# Minibinder substitutions against a Strongyloides transthyretin-like protein

Target, a transthyretin-like family protein from Strongyloides (possibly one domain of it): MKMNFKTIIFFLIIYIQISIERRSSTRIQVVGVIGTILCKGKPYYHARVKLVNYLTFRYLDVLDSITTNRYGYFYVRGHTKGYFTIRPYLEIYHKCNRERKGYKEISIRIPTSYVFRGPVIHKYYNLGFFDLAGVKSKKKYVLEYIK

Starting design, a 79-residue minibinder: EDEDEDDDEDETLYIVGGVNFPFSESSLKSPKKMEALLQEFKSLSKEDAKKLLEALEKRYGDKFKNNPYYKKLLEVVTQ

The predicted pose of the binder on its target:
């Protein structure tokens, strides 16, 4: 069987396209976070919870956004494409213990071990019961659970 | 705004007994933050306060043990 130059180039282009699509598909990154928000030990209703990818100091990509229910529960799930592993943060906007106008904002770093390649979230980062009381606004936190 | 806090990456938020305590190496230099820590120790169960004390000792070592508040924190845990 004789293959000319144009036929060989055609198959190379198809092969390259297939490879690009497979690499792009395997570069989908997923992350999920669950938890319960409290204020002074009580469920905190209507906190705004955003799952974000920190792109630069000034720019965030919002992957998901939800409010806590009457039991303080939330679920957020995000996906994005990218060559580099994302830096996910959970932003929480609230008025717990707020005497002034406006709202407080905190950010919690989600460990990159909870970021998975592919469409399946194999484990959720569980915030557990997280009390907003005494937490300083406009800060980024890493949580250390003491058992 | 005018708060020129050069917070490096992330502050550690210690979670014990369902309550959280923001703390960093810079907190050791702030009497206000150390007093707040003391008040949180008093509100925790003795077991939880002991666990938090041990975590801070492990994390900060002599920087923590040399802090003027250390003896007060230890008294809360051992009383």
């Amino acid at each position: 069987m004789k293959m000319n130059f144009k036929t060989i180039i055609f198959f190379l282009i198809i092969y390259i396209q297939i490879s690009i699509e497979r690499r792009s598909s395997t570069r989908i990154q997923v992350v999920g976070v669950i938890g319960t928000i409290l204020c002074k030990g009580k469920p905190y209703y209507h906190a705004r919870v955003k799952l974000v990818n920190y792109l630069t100091f000034r720019y965030l990509d919002v992957l998901d956004s939800i409010t806590t229910n009457r039991y303080g529960y939330f679920y957020v799930r995000g996906h994005t494409k990218g060559y580099f592993t994302i830096r996910p943060y959970l932003e929480i906007y609230h008025k717990c213990n707020r005497e002034r106008k406006g709202y407080k904002e905190i950010s919690i770093r989600i460990p990159t071990s909870y970021v998975f390649r592919g469409p399946v979230i194999h484990k959720y980062y569980n915030l557990g019961f997280f009390d907003l009381a005494g937490v300083k606004s406009k800060k980024k936190y890493v949580l250390e659970y003491i058992k | 705004e005018d708060e020129d806090e050069d917070d490096d990456e992330d502050e550690t938020l210690y979670i014990v007994g369902g309550v959280n305590f923001p703390f960093s190496e810079s907190s050791l230099k702030s009497p206000k933050k150390m007093e707040a820590l003391l008040q949180e120790f008093k509100s925790l169960s003795k077991e939880d306060a002991k666990k938090l004390l041990e975590a801070l000792e492990k994390r900060y070592g002599d920087k923590f043990k040399n802090n003027p508040y250390y003896k007060k924190l230890l008294e809360v845990v051992t009383q």

The site centres on a target strand running from Lys139 to Tyr145 and the loop just beyond it. The binder's first strand pairs with this stretch through backbone hydrogen bonds, with further contacts around target Arg109, Phe130 and Asp131. All structures and binding outcomes here are computed predictions, not measurements.

The starting design is the first running best. Substitutions always refer to the binder.

## 1. Asp10Asn

Binder Asp10, in the loop before the first strand, forms a salt bridge with target Arg109 and touches Val142. Computed binding is essentially unchanged, and the starting design stays. Asn10 only grazes target Lys140, and binder Ile15 loses contact with target Leu143. The salt bridge appears dispensable here.

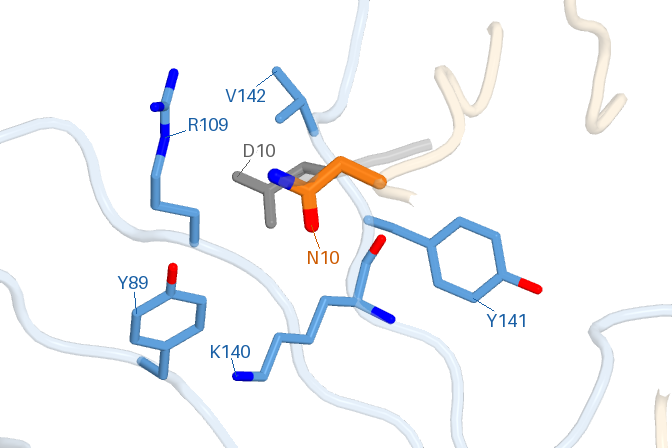
Asp10Asn near target Arg109, Lys140 and Val142, with the old side chain gray, the new one orange and target residues blue. Throughout, dashed lines are the polar contacts of just the one model drawn; the description keeps to bonds found in a majority of the models.

## 2. Asp7Asn + Leu13Arg

Binder Asp7, in the loop, brushes target Lys139. Leu13, on the first strand, rests against target Phe130, Tyr141 and Leu143 while its backbone bonds to Val142 and Glu144. The mutant underperforms in silico and cannot be placed reliably. Putting a charge into that hydrophobic patch is the likelier cause.

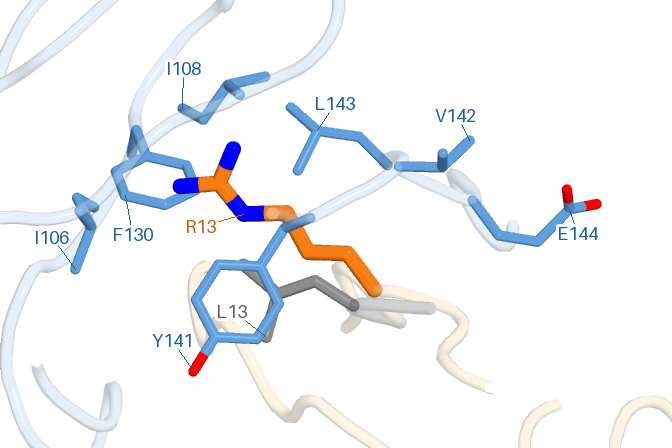
Leu13Arg overlaid on the earlier pose, with target Phe130, Tyr141 and Leu143.

## 3. Asn20Ile + Glu47Lys

Binder Asn20, on the second strand, hydrogen-bonds to the backbone of target Asp131; Glu47, in the third helix, has no lasting target contact. The pair is predicted to diminish binding, and the pose becomes uncertain. An isoleucine side chain cannot form that hydrogen bond, though the charge reversal may also matter.

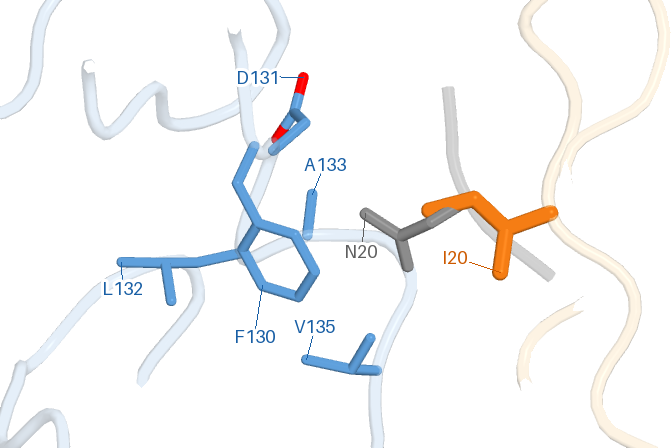
Asn20Ile beside target Phe130, Asp131 and Val135.

## 4. Leu13Val + Ile15Ala

Binder Leu13 covers the hydrophobic patch. Its strand neighbour Ile15 contacts target Leu143 and Tyr145 and pairs with the backbone of Glu144 and Ile146. Computed binding goes down, with no dependable pose. Both replacements are smaller and probably leave the patch underfilled.

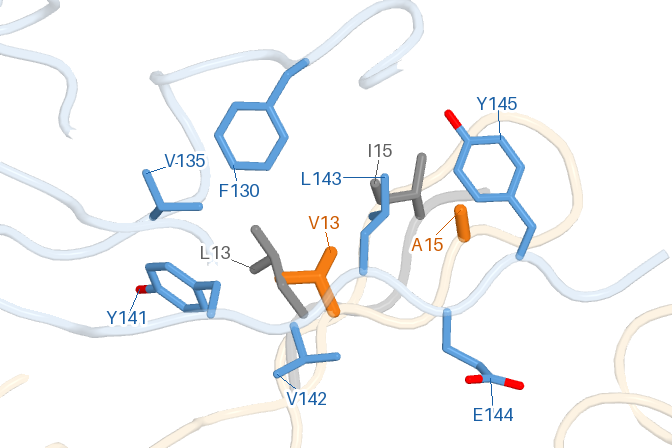
Leu13Val + Ile15Ala with target Phe130, Tyr141, Leu143 and Tyr145.

## 5. Leu13Arg + Ile15Gln

The same two binder residues share target Leu143 and span the surface from Tyr141 to Tyr145. By the model, this mutant is less likely to bind, and its placement is unresolved. Polar groups would probably give up water here without finding hydrogen-bond partners in return.

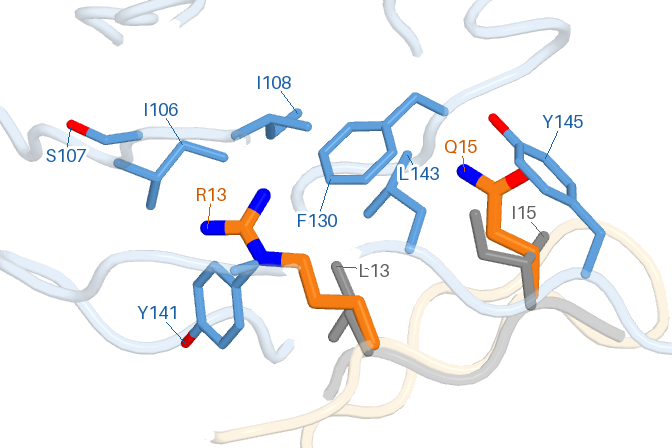
Leu13Arg + Ile15Gln overlaid on the earlier pose, with target Phe130, Leu143 and Tyr145.

## 6. Asp7Glu + Ile15Phe

Binder Asp7 lies at the fringe near target Lys139, while Ile15 meets Leu143 and Tyr145. The mutant underperforms in silico, yielding no trustworthy complex. Since Glu7 keeps the charge, suspicion falls on Phe15, whose rigid ring may not fit beside the paired strands.

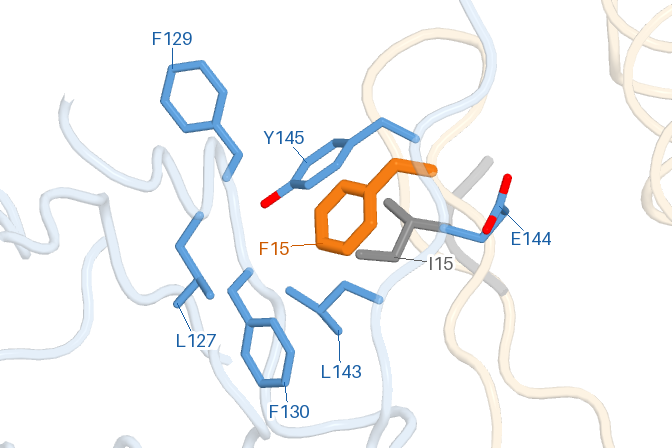
Ile15Phe near target Phe130, Leu143 and Tyr145.

## 7. Asp10Phe + Val16Glu

Binder Asp10 pairs with target Arg109, and Val16, on the first strand, leans on Ile146. Predicted binding falls, and the model settles on no clear arrangement. Losing the salt bridge was tolerated in mutant 1, so the bulky ring or the new charge beside Ile146 is more plausibly responsible.

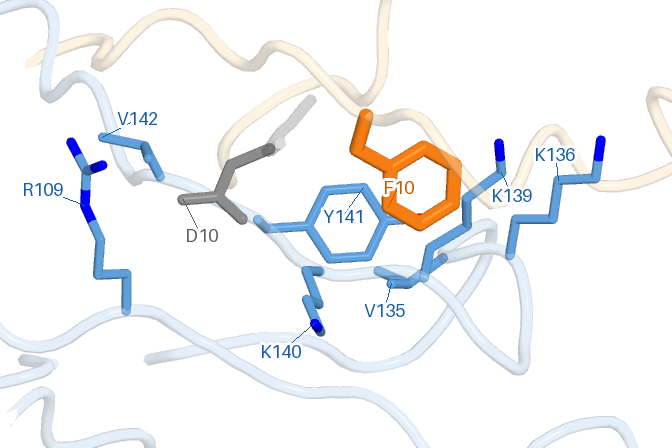
Asp10Phe overlaid on the earlier pose, with target Arg109, Lys140 and Val142.

## 8. Asn20Gln

Binder Asn20 offers its amide to the backbone of target Asp131. Computed binding goes up sharply, and this mutant becomes the running best. Gln20 keeps the hydrogen bond and also nestles against Asp131, while binder Leu13 gains contact with target Val135. The extra methylene probably lets the same polar group reach its partner with a snugger fit.

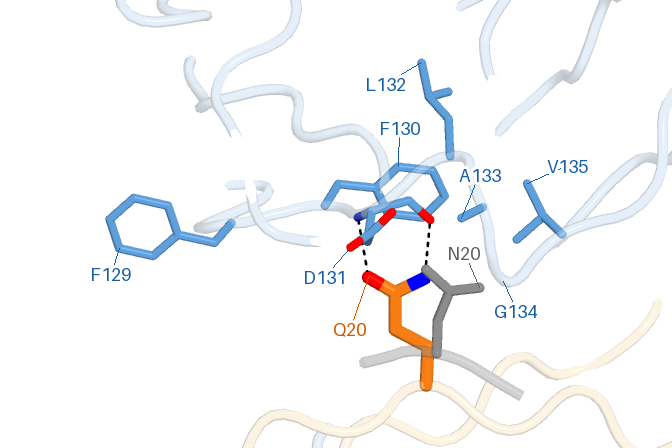
Asn20Gln with target Phe130, Asp131 and Val135.

## 9. Leu13His + Val16Leu

Binder Leu13 now touches target Phe130, Val135, Tyr141 and Leu143, and Val16 touches Ile146. This mutant is far less likely to bind, by the model, and has no reliable pose. Histidine's polar ring seems ill suited to the patch, although Leu16 could contribute.

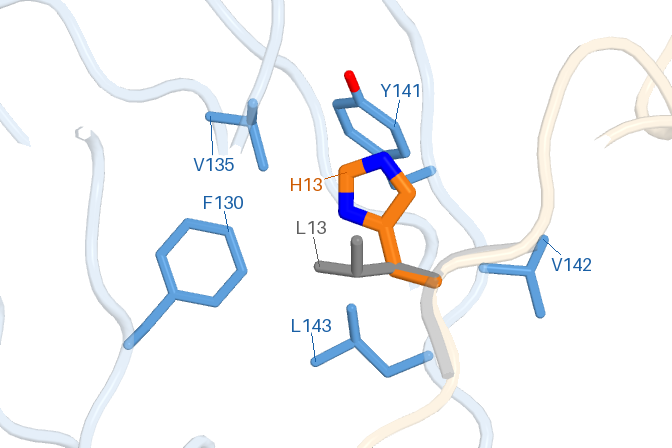
Leu13His overlaid on the earlier pose, with target Phe130, Val135 and Tyr141.

## 10. Glu11Arg

Binder Glu11, on the first strand, makes backbone bonds to target Lys140 and Val142 and lies against Tyr141. The substitution is predicted to diminish binding greatly, leaving the binder's position in doubt. A long, positive side chain is probably repelled by target Lys139 and Lys140.

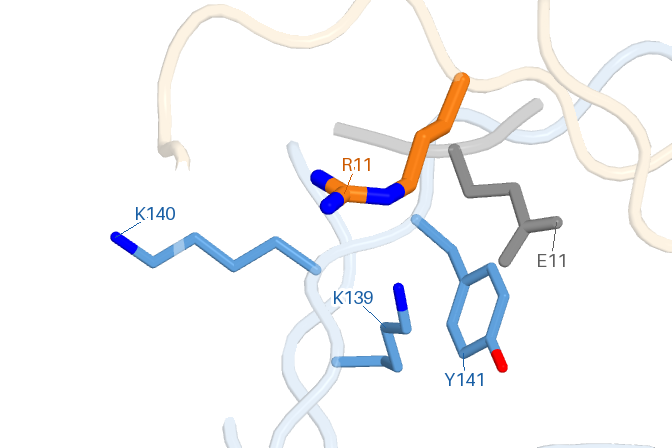
Glu11Arg overlaid on the earlier pose, with target Lys139, Lys140 and Tyr141.

## 11. Thr12Leu + Gln20Phe

Binder Thr12, on the first strand, skims target Val142 and Glu144; Gln20 bonds to Asp131. Computed binding drops steeply, and no convincing complex emerges. Like isoleucine earlier, phenylalanine lacks the amide for that bond, a plausible cause that cannot be separated from Leu12.

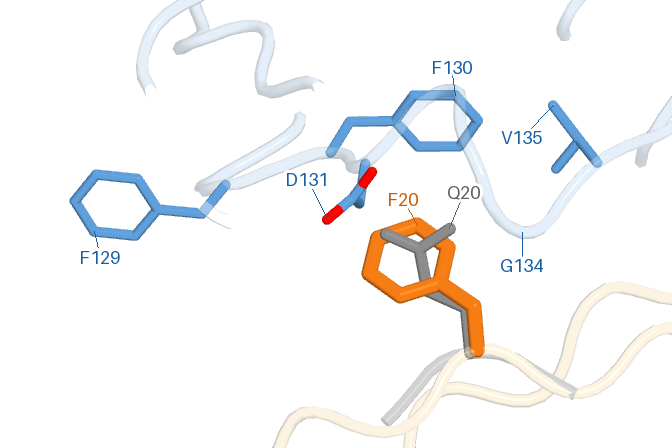
Gln20Phe overlaid on the earlier pose, with target Phe130, Asp131 and Val135.

## 12. Glu1Val + Glu9Asp

In the binder's opening loop, Glu1 has no stable target contact and Glu9 just reaches target Lys140. The mutant performs about level with the running best in silico and is not kept. Val1 stays free and Asp9 retains the glancing contact, suggesting that neither position contributes much.

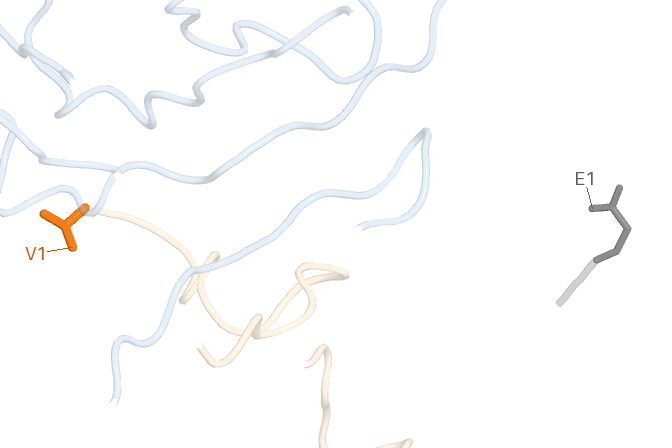
Glu1Val with the old binder overlaid on the new pose, and no target residue close enough to draw.

## 13. Glu11Thr + Tyr14Ile

Binder Glu11 pairs with the target strand beside Tyr141, and Tyr14 lies across target Glu144 and Ile146. Computed binding goes down. Thr11 preserves the contacts at its position, but Ile14 touches only Ile146. Binder Ala55 gains contact with that residue, while a hydrogen bond from binder Asp10 to target Tyr89 disappears. Losing tyrosine's reach to Glu144 may be the cost, though neither substitution is isolated.

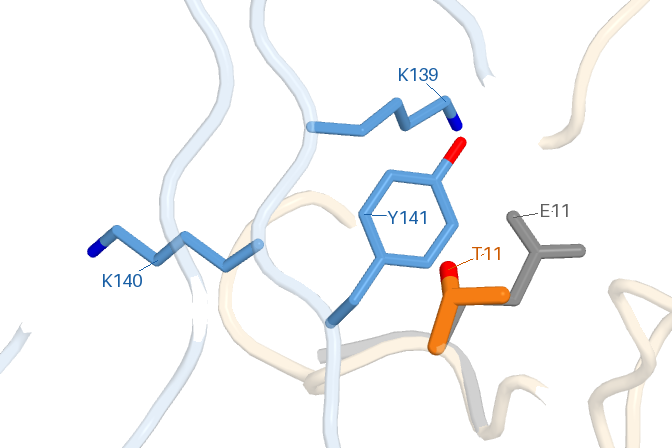
Glu11Thr beside target Lys139, Lys140 and Tyr141.

## 14. Glu3Asp

Binder Glu3, in the opening loop, makes no persistent target contact. Predicted binding holds steady, so the Asn20Gln design remains the running best. Asp3 is equally detached. Binder Glu11 gains contact and a salt bridge with target Lys139, while Asp10 loses its bond to target Tyr89, with no net effect.

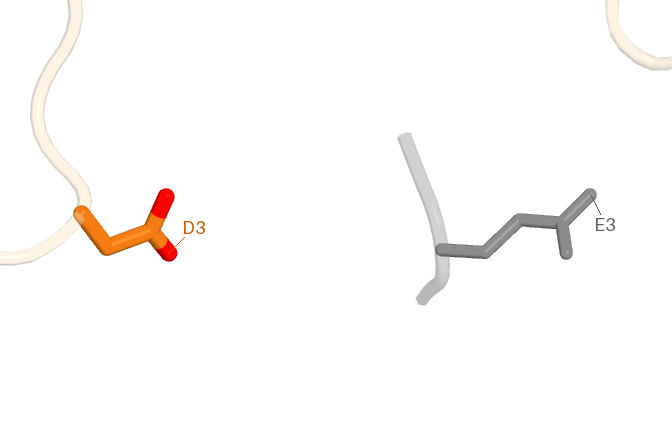
Glu3Asp with the old binder overlaid on the new pose, and no target residue within drawing range.

## 15. Glu11Asn + Lys33Glu

Binder Glu11 sits against target Tyr141, and Lys33, in the second helix, is near the like-charged target Lys136. The mutant underperforms in silico. Asn11 keeps the backbone bonds and Tyr141 contact, while Glu33 finds no partner. The Asp10 bond to target Tyr89 is lost, but that was harmless in mutant 14. The contacts leave the decline unexplained; asparagine's low strand propensity may play a part.

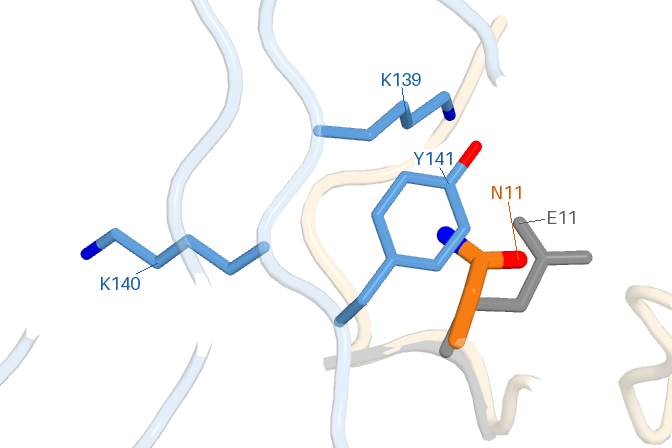
Glu11Asn with target Lys139, Lys140 and Tyr141.

## 16. Glu3Asp + Phe21Val

Neither binder Glu3 nor Phe21, on the second strand, holds a regular contact with the target. The pair is predicted to boost binding, and both substitutions enter the running best. The new residues also stay clear of the target, but binder Leu52 and Ala55 now meet target Ile146. Glu3Asp alone was neutral, which points to Phe21Val, perhaps through repacking that brings the third helix closer.

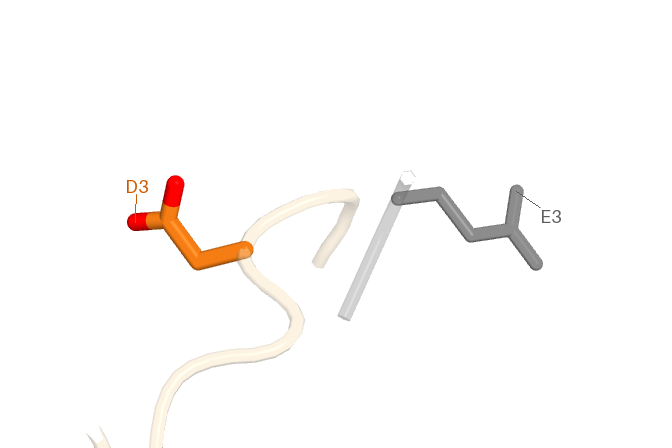
Glu3Asp with the old binder overlaid on the new pose, and no target residue near enough to show.

## 17. Glu11Ala + Leu13Ser

Binder Glu11 and Leu13 both contact target Tyr141, and Leu13 also covers Phe130, Val135 and Leu143. The mutant underperforms by a wide margin in silico and cannot be positioned with confidence. Two such small side chains probably leave much of the hydrophobic surface uncovered.

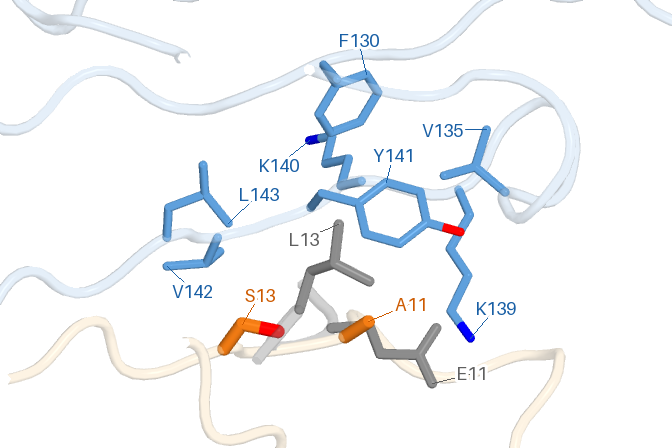
Glu11Ala + Leu13Ser with target Phe130, Val135, Tyr141 and Leu143.

## 18. Asp10Glu + Glu11Val

Binder Asp10 forms its salt bridge with target Arg109 and touches Val142, while Glu11 pairs with Lys140 and Val142 beside Tyr141. By the model, the mutant is more likely to bind, and it becomes the running best. Glu10 keeps the salt bridge, lies along Arg109 instead of Val142 and hydrogen-bonds to target Tyr89. Val11 retains its position's contacts, and binder Lys51 gains target Ile146. Glutamate's reach and valine's preference for strands may both help, but their effects are not separated.

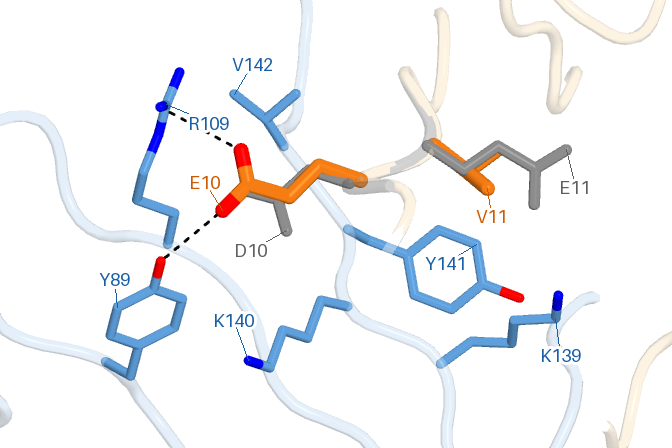
Asp10Glu + Glu11Val with target Tyr89, Arg109, Tyr141 and Val142.

## What this target wants from a binder

The overall best design: EDDDEDDDEEVTLYIVGGVQVPFSESSLKSPKKMEALLQEFKSLSKEDAKKLLEALEKRYGDKFKNNPYYKKLLEVVTQ

It carries Glu3Asp + Asp10Glu + Glu11Val + Asn20Gln + Phe21Val. It far outperforms the starting design in silico, and its predicted interface is confident.

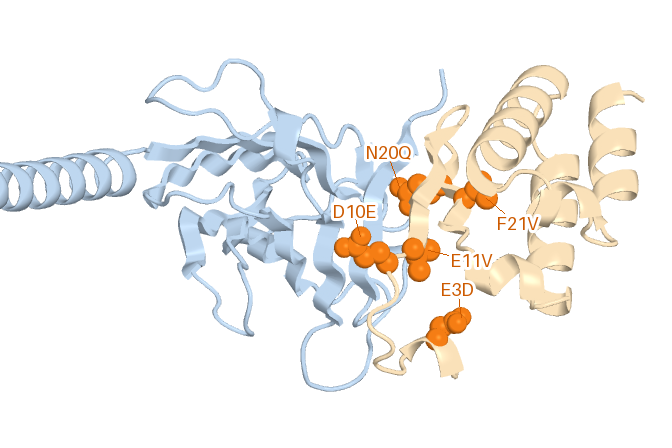
The final complex, with the target pale blue, the binder pale orange and side chains that differ from the start as orange spheres.

The predictions favor a binder strand whose positions 11, 13 and 15 pair with the target backbone from Lys140 to Ile146. Medium-sized aliphatic side chains suit this face: Val11 against target Tyr141, Leu13 in the patch formed by Phe130, Val135, Tyr141 and Leu143, and Ile15 against Tyr145. Every mutant replacing Leu13 or Ile15 fares worse, although each carries two substitutions. Target Ile146 is covered by binder Tyr14 and Val16, joined by Lys51, Leu52 and Ala55 from the third helix.

At the edges, the model favors polar side chains with enough reach. Binder Gln20 at target Asp131 gives the clearest single gain, and Glu10 fits between target Arg109 and Tyr89. The smaller Val21 appears to help indirectly, while the substitutions tried at positions 1, 3 and 9 matter little.

The predictions argue against arginine at binder position 11. Less directly, they disfavor polar or undersized residues at 13 and 15, an aromatic ring at 15, and hydrophobic replacements for the amide at 20.